Mutating a minibinder against a Rhizobium leguminosarum NUDIX domain-containing protein

Target: MITVHKSSQPIVGAGVVVLDQRKRLLLVREAKPMAQGLWNIPSGRVEEGETAREAAIRELREEAGIASDLDGYLRAYRGKIGEGLTVVRHVWYLWLKVDVLPAPVNRIEIDECAFVDLRTVLHMAETGSLRFPHIKLAYLKVMEKLGGFHQS

Starting binder: MVRDVIREQAEDFLANVERSQRASGYDVDPMEDAVDAEIERQVDAVRDDESFDDAVYRVEDEAFELLQDLVEASR

The two are predicted to dock like this:
Amino acid sequence: MITVHKSSQPIVGAGVVVLDQRKRLLLVREAKPMAQGLWNIPSGRVEEGETAREAAIRELREEAGIASDLDGYLRAYRGKIGEGLTVVRHVWYLWLKVDVLPAPVNRIEIDECAFVDLRTVLHMAETGSLRFPHIKLAYLKVMEKLGGFHQS
Amino acid sequence: MVRDVIREQAEDFLANVERSQRASGYDVDPMEDAVDAEIERQVDAVRDDESFDDAVYRVEDEAFELLQDLVEASR
């Protein structure tokens, strides 16, 4: 069999910015050694046989115990894994209209979930507690989309 | 030419991104002309002293961010 050489395709991930009624951000704490102790939005790699939207819904259930459809698509964020590998992470948003107590379905990959207010999220970004820089950016964009916070 | 290879790689990357967004139910067809134009603009701006890897990264990144800006604006 002749193998045709092709350019690497990006790894595709999916995640969701979930806000509670007070517009606090749902974060999950990574438990696996590579990212242990860092906080992320519910997210993961898109698996074979599902769309990125389906992956975002699945990860929300697995990582935070929330079974829900999503309100809308936000955008994708580009990143790198190691040398030469690109990741494209698609992000949806969900604004919860009722209080929900989040918890991971199991604690192998995620050991804590919490809704975190804006001030604390900004502090976490500055101190390196968020796993990726796009987490803060996506949160702020969803806040703007859902009601805006404009300074004049 | 080196610019042709840079263009092809950026086009392949953006096509993969667009395919993934379409598979997720988001129609990016209205944005394709603008993205193609941005790729060409960035390819034309490649400097003689810019490394191949830096040029590919920059062209891909600029076109990717334009695509996402347009996606955000349409929502």

All structures and binding outcomes here are computed predictions of the interface, and none has been checked by experiment.

Mutant 1. With F13→L and E65→D, predicted binding worsens relative to the starting design, our baseline. In the binder's first helix, F13 lies against target P10, R78, T86 and V88; leucine keeps V88 but otherwise reaches only A76. In the third helix, position 65 trades its salt bridge to target R75 for one to K141. The whole binder also sits differently, so I can't pin the loss on either shorter side chain.

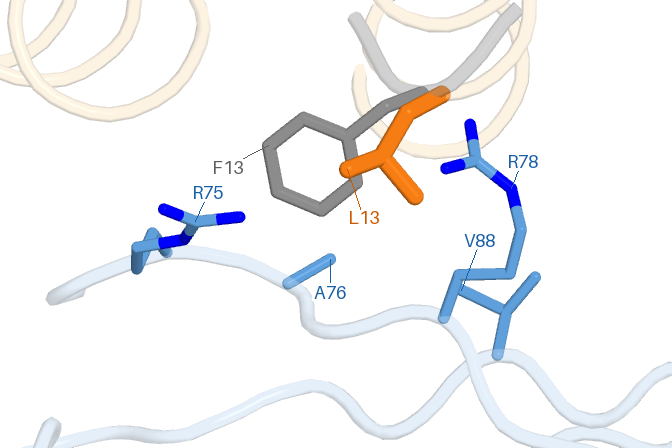
F13→L near target R75, A76, R78 and V88, with the old binder laid onto the new pose and, as in every close-up, the old side chain gray, the new one orange and target residues blue. The close-ups each come from a single predicted structure, whose polar contacts are dashed; only those that persist from model to model count as bonds in the text.

Mutant 2. Here's the picture for S20→K: it is predicted to bind much worse. The baseline's S20, in the first helix, hydrogen bonds to H90 on a target strand. With lysine there, no reliable bound arrangement emerges. My inference is that a long, charged side chain cannot fit where the small hydroxyl does.

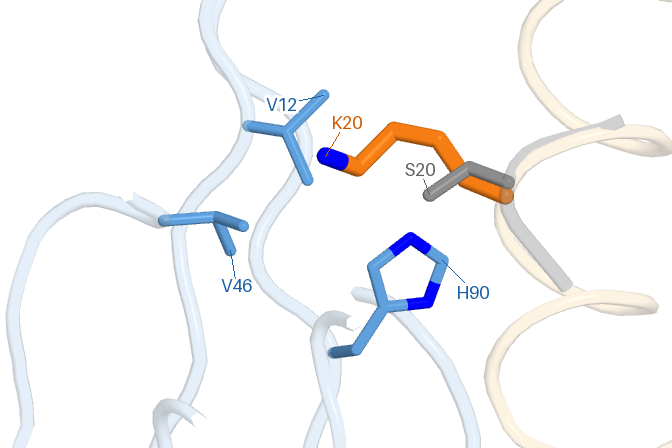
S20→K overlaid on the baseline pose, with target V12, V46 and H90.

Mutant 3. Next come F64→L and E65→G, and computed affinity drops sharply. F64, in the third helix, covers target A76, Y77, R78 and V88, while E65 pairs with target R75. The mutant has no dependable placement to inspect. Leucine offers less surface, and glycine removes the charge and tends to loosen a helix, so either could be responsible.

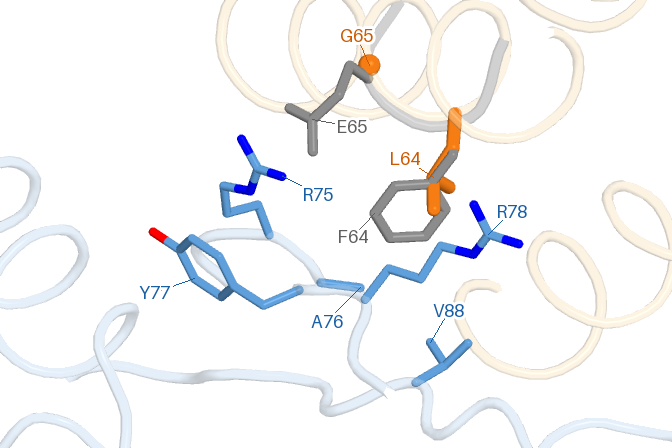
F64→L and E65→G overlaid on the baseline pose, with target R75, A76, Y77, R78 and V88.

Mutant 4. Carrying F13→E and E60→W, the binder is expected to hold the target far less tightly than the baseline does. Its position becomes uncertain. Glutamate would put a charge on the largely nonpolar patch around target P10 and V88, and tryptophan cannot make the salt bridge from third-helix E60 to target R78. Both look costly, but they aren't tested separately.

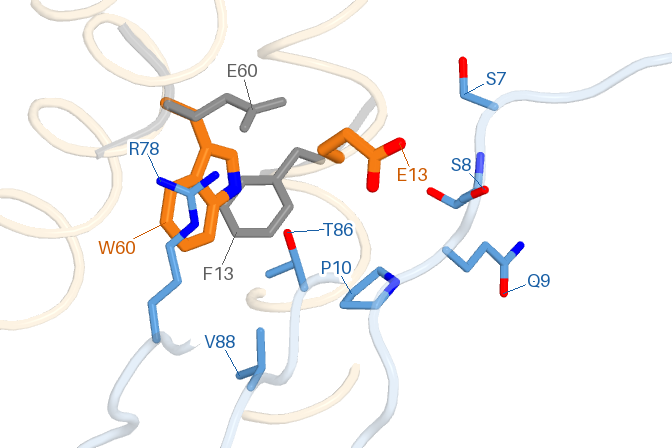
F13→E and E60→W overlaid on the baseline pose, with target P10, R78, T86 and V88 among the residues drawn.

Mutant 5. For N16→A with Y57→D, the prediction is improved binding. In the first helix, alanine keeps the contact with target P10 and gives up Q9. In the third, Y57 rests against target R78 and K80 and has a backbone hydrogen bond to R78; aspartate instead forms salt bridges with both. Charge pairing is a plausible explanation, though alanine's preference for helices may contribute. Both mutations enter the baseline.

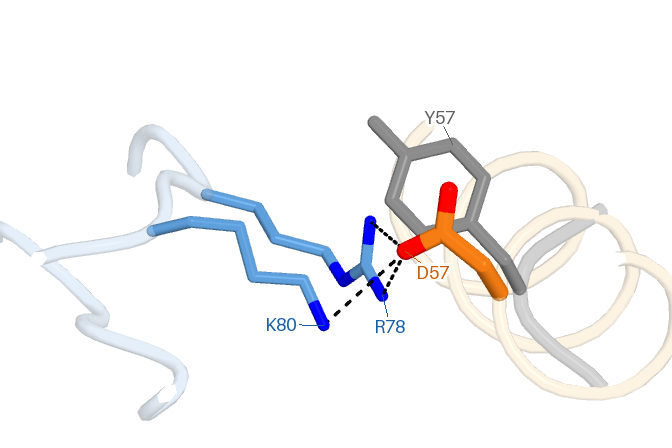
Y57→D with target R78 and K80.

Mutant 6. The computed verdict on S24→D with D57→Y is weaker binding. First-helix S24 touches only target W92, whereas aspartate also meets A52 and hydrogen bonds to T51 and the backbone of A52 and R53. Binder Y26 picks up target Y73 and W92 as well. Tyrosine at 57 restores its old contacts at the expense of the salt bridges. Those lost bridges, or the cost of stripping water from D24, may outweigh the additions.

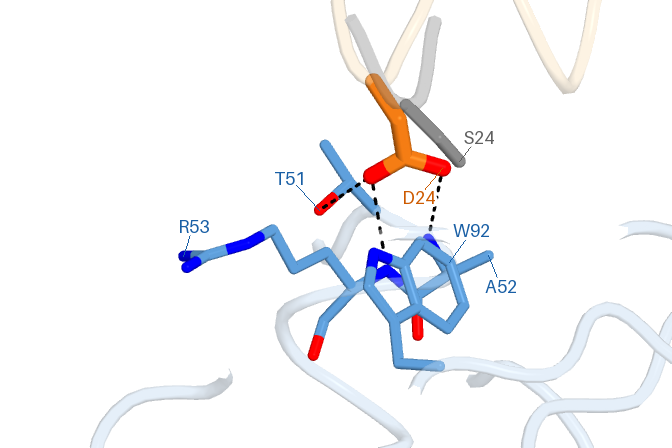
S24→D with target T51, A52, R53 and W92.

Mutant 7. With Q9→R in the binder, predicted binding holds about level. This first-helix glutamine has no persistent partner on the target. Arginine reaches H5, near the target's N-terminus, but such a peripheral touch apparently adds little. The baseline keeps glutamine.

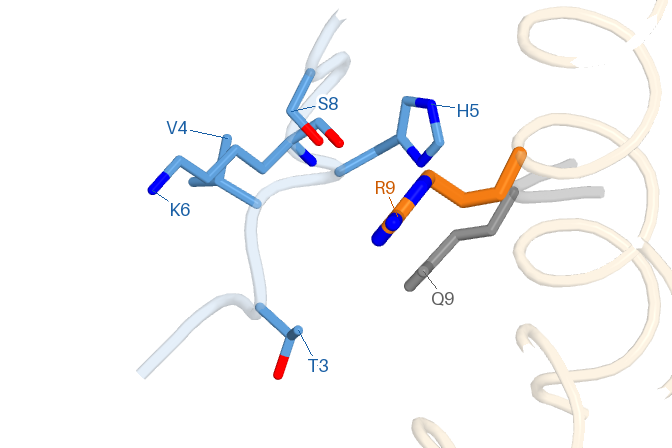
Binder Q9→R with target T3, V4, H5, K6 and S8.

Mutant 8. As for F52→M with D61→E, the mutant is predicted to bind about as well as the baseline. Both sit in the third helix. Position 52 makes no lasting target contact with either side chain, and glutamate at 61 preserves the salt bridge to target R78, which seems to tolerate the extra length. Binder A16 slips off target P10 without evident cost. Neither mutation is kept.

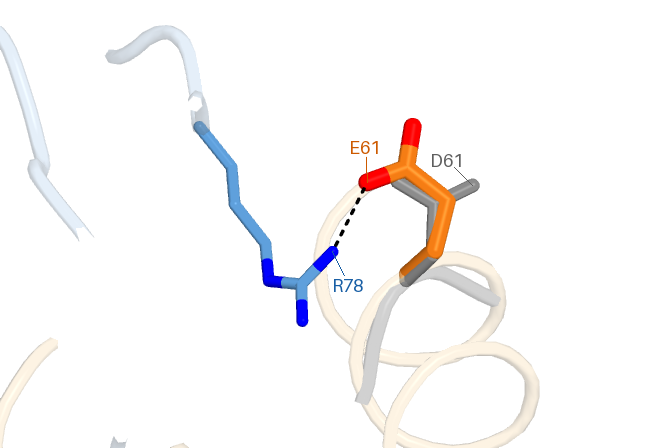
D61→E with target R78.

Mutant 9. Next is S24→V, and computed affinity rises. Where serine meets only target W92, valine nestles against Y73, H90 and W92. Y26, in the binder's adjoining loop, also settles onto Y73, while binder V71 leaves it. This lone mutation suggests that the target's cluster of rings suits a compact hydrophobic side chain, consistent with the aspartate mutant faring poorly. V24 joins the baseline.

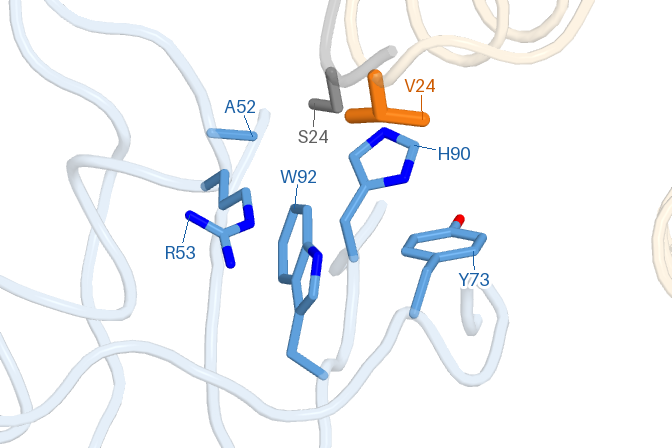
S24→V with target A52, R53, Y73, H90 and W92.

Mutant 10. The combination of Q21→D and D57→N should, by prediction, bind far less tightly than the baseline. No convincing complex results. First-helix Q21 hydrogen bonds to target Y73, which the shorter aspartate may not reach, and asparagine gives up the charge facing target R78 and K80. Since earlier designs dock with an uncharged tyrosine at 57, I suspect position 21 more, without proof.

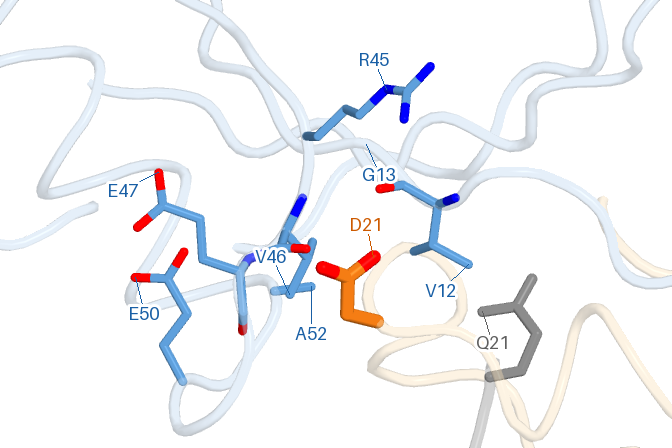
Q21→D overlaid on the baseline pose, with target V12, R45, V46, E47 and A52 among the residues drawn.

Mutant 11. For F64→Y, the prediction is greatly weakened binding. Just a hydroxyl is added, yet the binder no longer finds a well-defined position. The phenylalanine ring lies on target A76, Y77, R78 and V88, and probably leaves neither room nor a hydrogen-bonding partner for an oxygen at its tip. Together with the leucine mutant, this hints at a site closely fitted to phenylalanine.

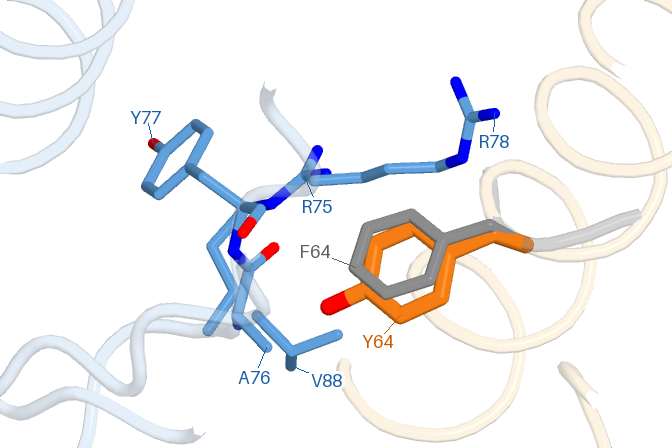
F64→Y overlaid on the baseline pose, with target R75, A76, Y77, R78 and V88.

Mutant 12. The computed verdict on Q21→R with E60→Q is much weaker binding. Arginine loses the hydrogen bond to target Y73 and only grazes Y73, A76 and H90. At 60, the salt bridge to target R78 becomes a neutral hydrogen bond. Binder V24 loses target H90, and new contacts from binder R19 to target Q9 and from S20 to target V12 and H90 evidently don't compensate. Either mutation could be the main cause.

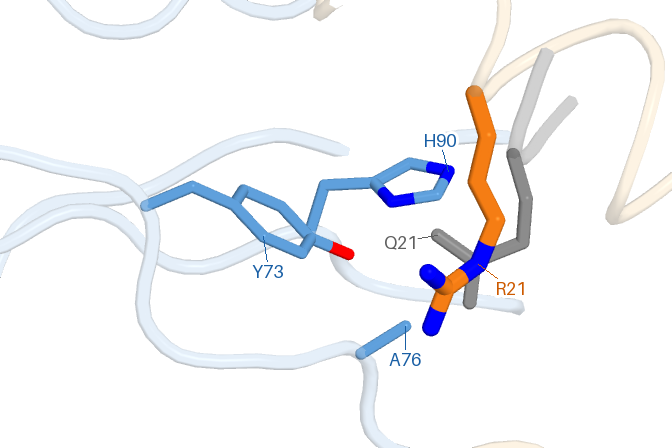
Q21→R with target Y73, A76 and H90.

Mutant 13. With V17→A and D61→N, predicted binding improves. First-helix position 17 only brushes target V88, before and after. N61 replaces the salt bridge to target R78 with a hydrogen bond and packing, and binder E60 now lies against that arginine too. With D57 and E60 already supplying charge, a neutral amide may ease crowding among acids, although the smaller residue at 17 could also help. Both mutations pass into the baseline.

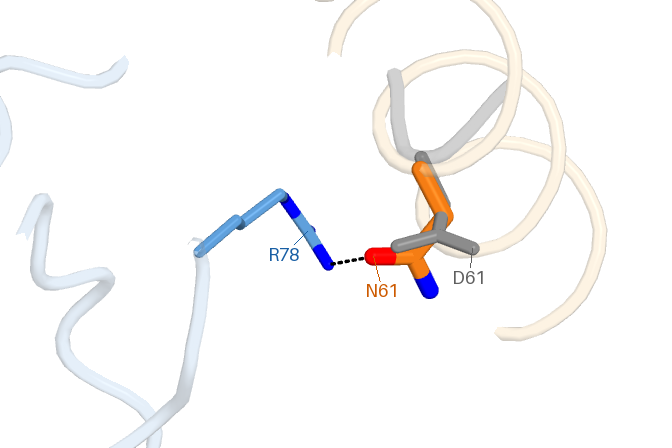
D61→N with target R78.

Mutant 14. Here's where E60→D with E72→T lands: it is predicted to bind much worse. The model cannot place it with confidence. In the baseline, E60 both lies along and pairs with target R78, and E72, late in the third helix, pairs with target K141. Aspartate keeps the charge but shortens the reach, while threonine removes the charge altogether; their effects can't be separated here.

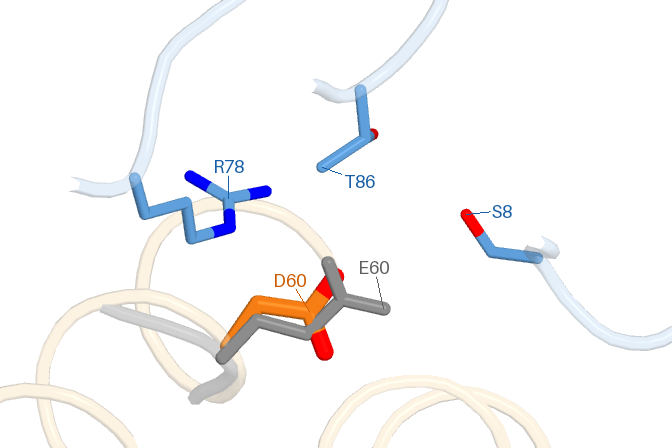
E60→D overlaid on the baseline pose, with target S8, R78 and T86.

Mutant 15. Next is V5→A, and computed affinity is essentially maintained. Neither side chain at this early first-helix position stays in contact with the target, so there is presumably little to gain or lose. The baseline retains valine.

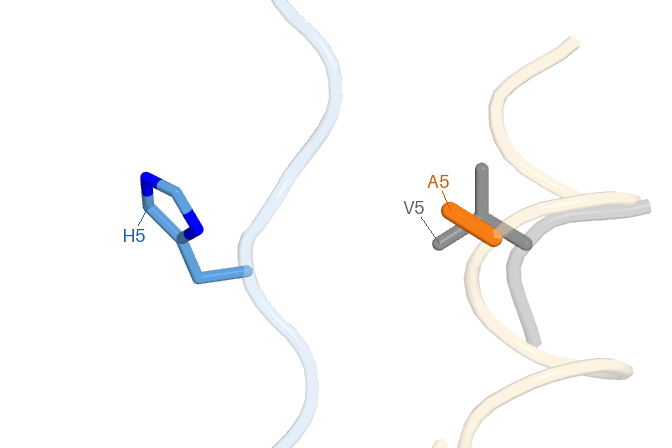
V5→A with target H5.

Mutant 16. With Q68→K, the binder is expected to hold the target far less tightly than the baseline does. Third-helix Q68 rests on target R75 and A76 and hydrogen bonds to the A76 backbone. The lysine mutant yields no trustworthy complex. Lysine cannot accept a hydrogen bond as an amide can, and it brings positive charge beside target R75, both likely penalties.

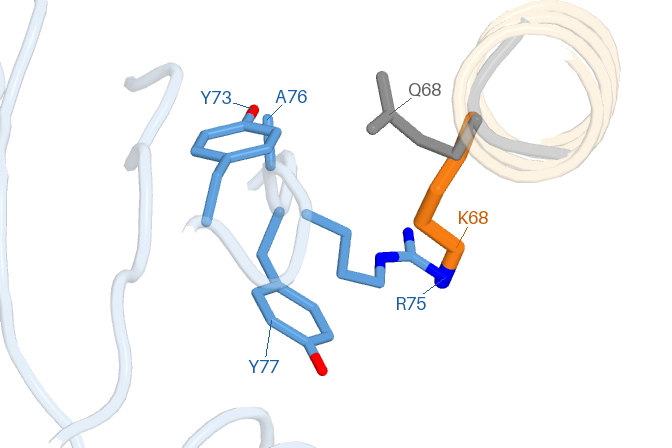
Q68→K overlaid on the baseline pose, with target Y73, R75, A76 and Y77.

Mutant 17. For Y26→L with Q68→N, the prediction is greatly weakened binding. Leucine in the loop still touches target Y73. Asparagine keeps target R75 and the backbone hydrogen bond, but no longer packs against A76. Binder Q21 loses its hydrogen bond to target Y73, while binder D69 and E72 gain salt bridges to target R75. Smaller side chains may loosen the fit, though these modest shifts don't fully explain so large a drop.

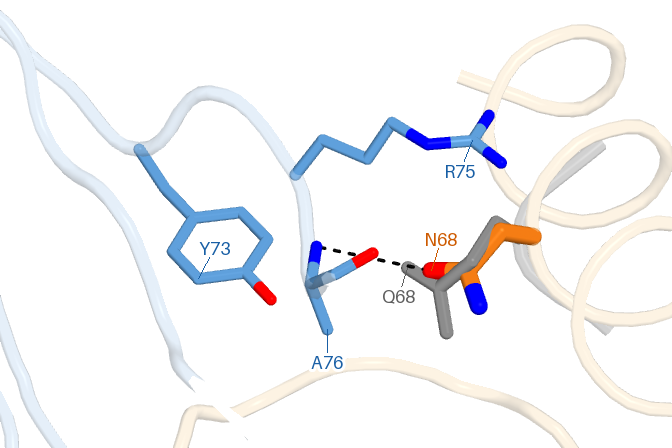
Q68→N with target Y73, R75 and A76.

The best design overall is mutant 13, which carries N16→A, V17→A, S24→V, Y57→D and D61→N. It has a confidently modelled interface and is predicted to bind far better than the starting design.

Final binder: MVRDVIREQAEDFLAAAERSQRAVGYDVDPMEDAVDAEIERQVDAVRDDESFDDAVDRVENEAFELLQDLVEASR

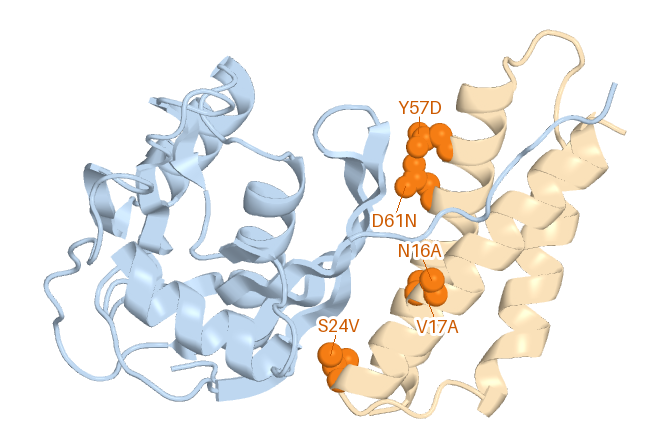
The final complex, with the target pale blue, the binder pale orange and side chains that differ from the start as orange spheres.

What the predictions favor is a binder whose first and third helices fit closely against the target's strands. Phenylalanines at binder 13 and 64 cover the surface around target V88, with the clearest evidence at 64, where even tyrosine is rejected. A compact hydrophobe at 24 suits target Y73, H90 and W92, with binder Y26 alongside. The polar contacts to preserve are binder S20 to target H90, Q21 to target Y73, and Q68 to the backbone of target A76.

Around that core, the target's basic residues favor acidic partners: binder D57 and E60 at R78, E65 at R75, and E72 at K141. Most of this support comes from paired mutations, and more charge is not automatically better, since the best design has neutral N61 beside R78. Alanine serves at binder 16 and 17, while the changes tried at 5, 9 and 52 make little difference.

The predictions argue against lysine at binder 20 or 68 and, less directly, against charge at 13, 21 or 24 and shorter side chains at 60 or 68. Added contacts alone are a poor guide, because several mutants gain them and still lose predicted affinity.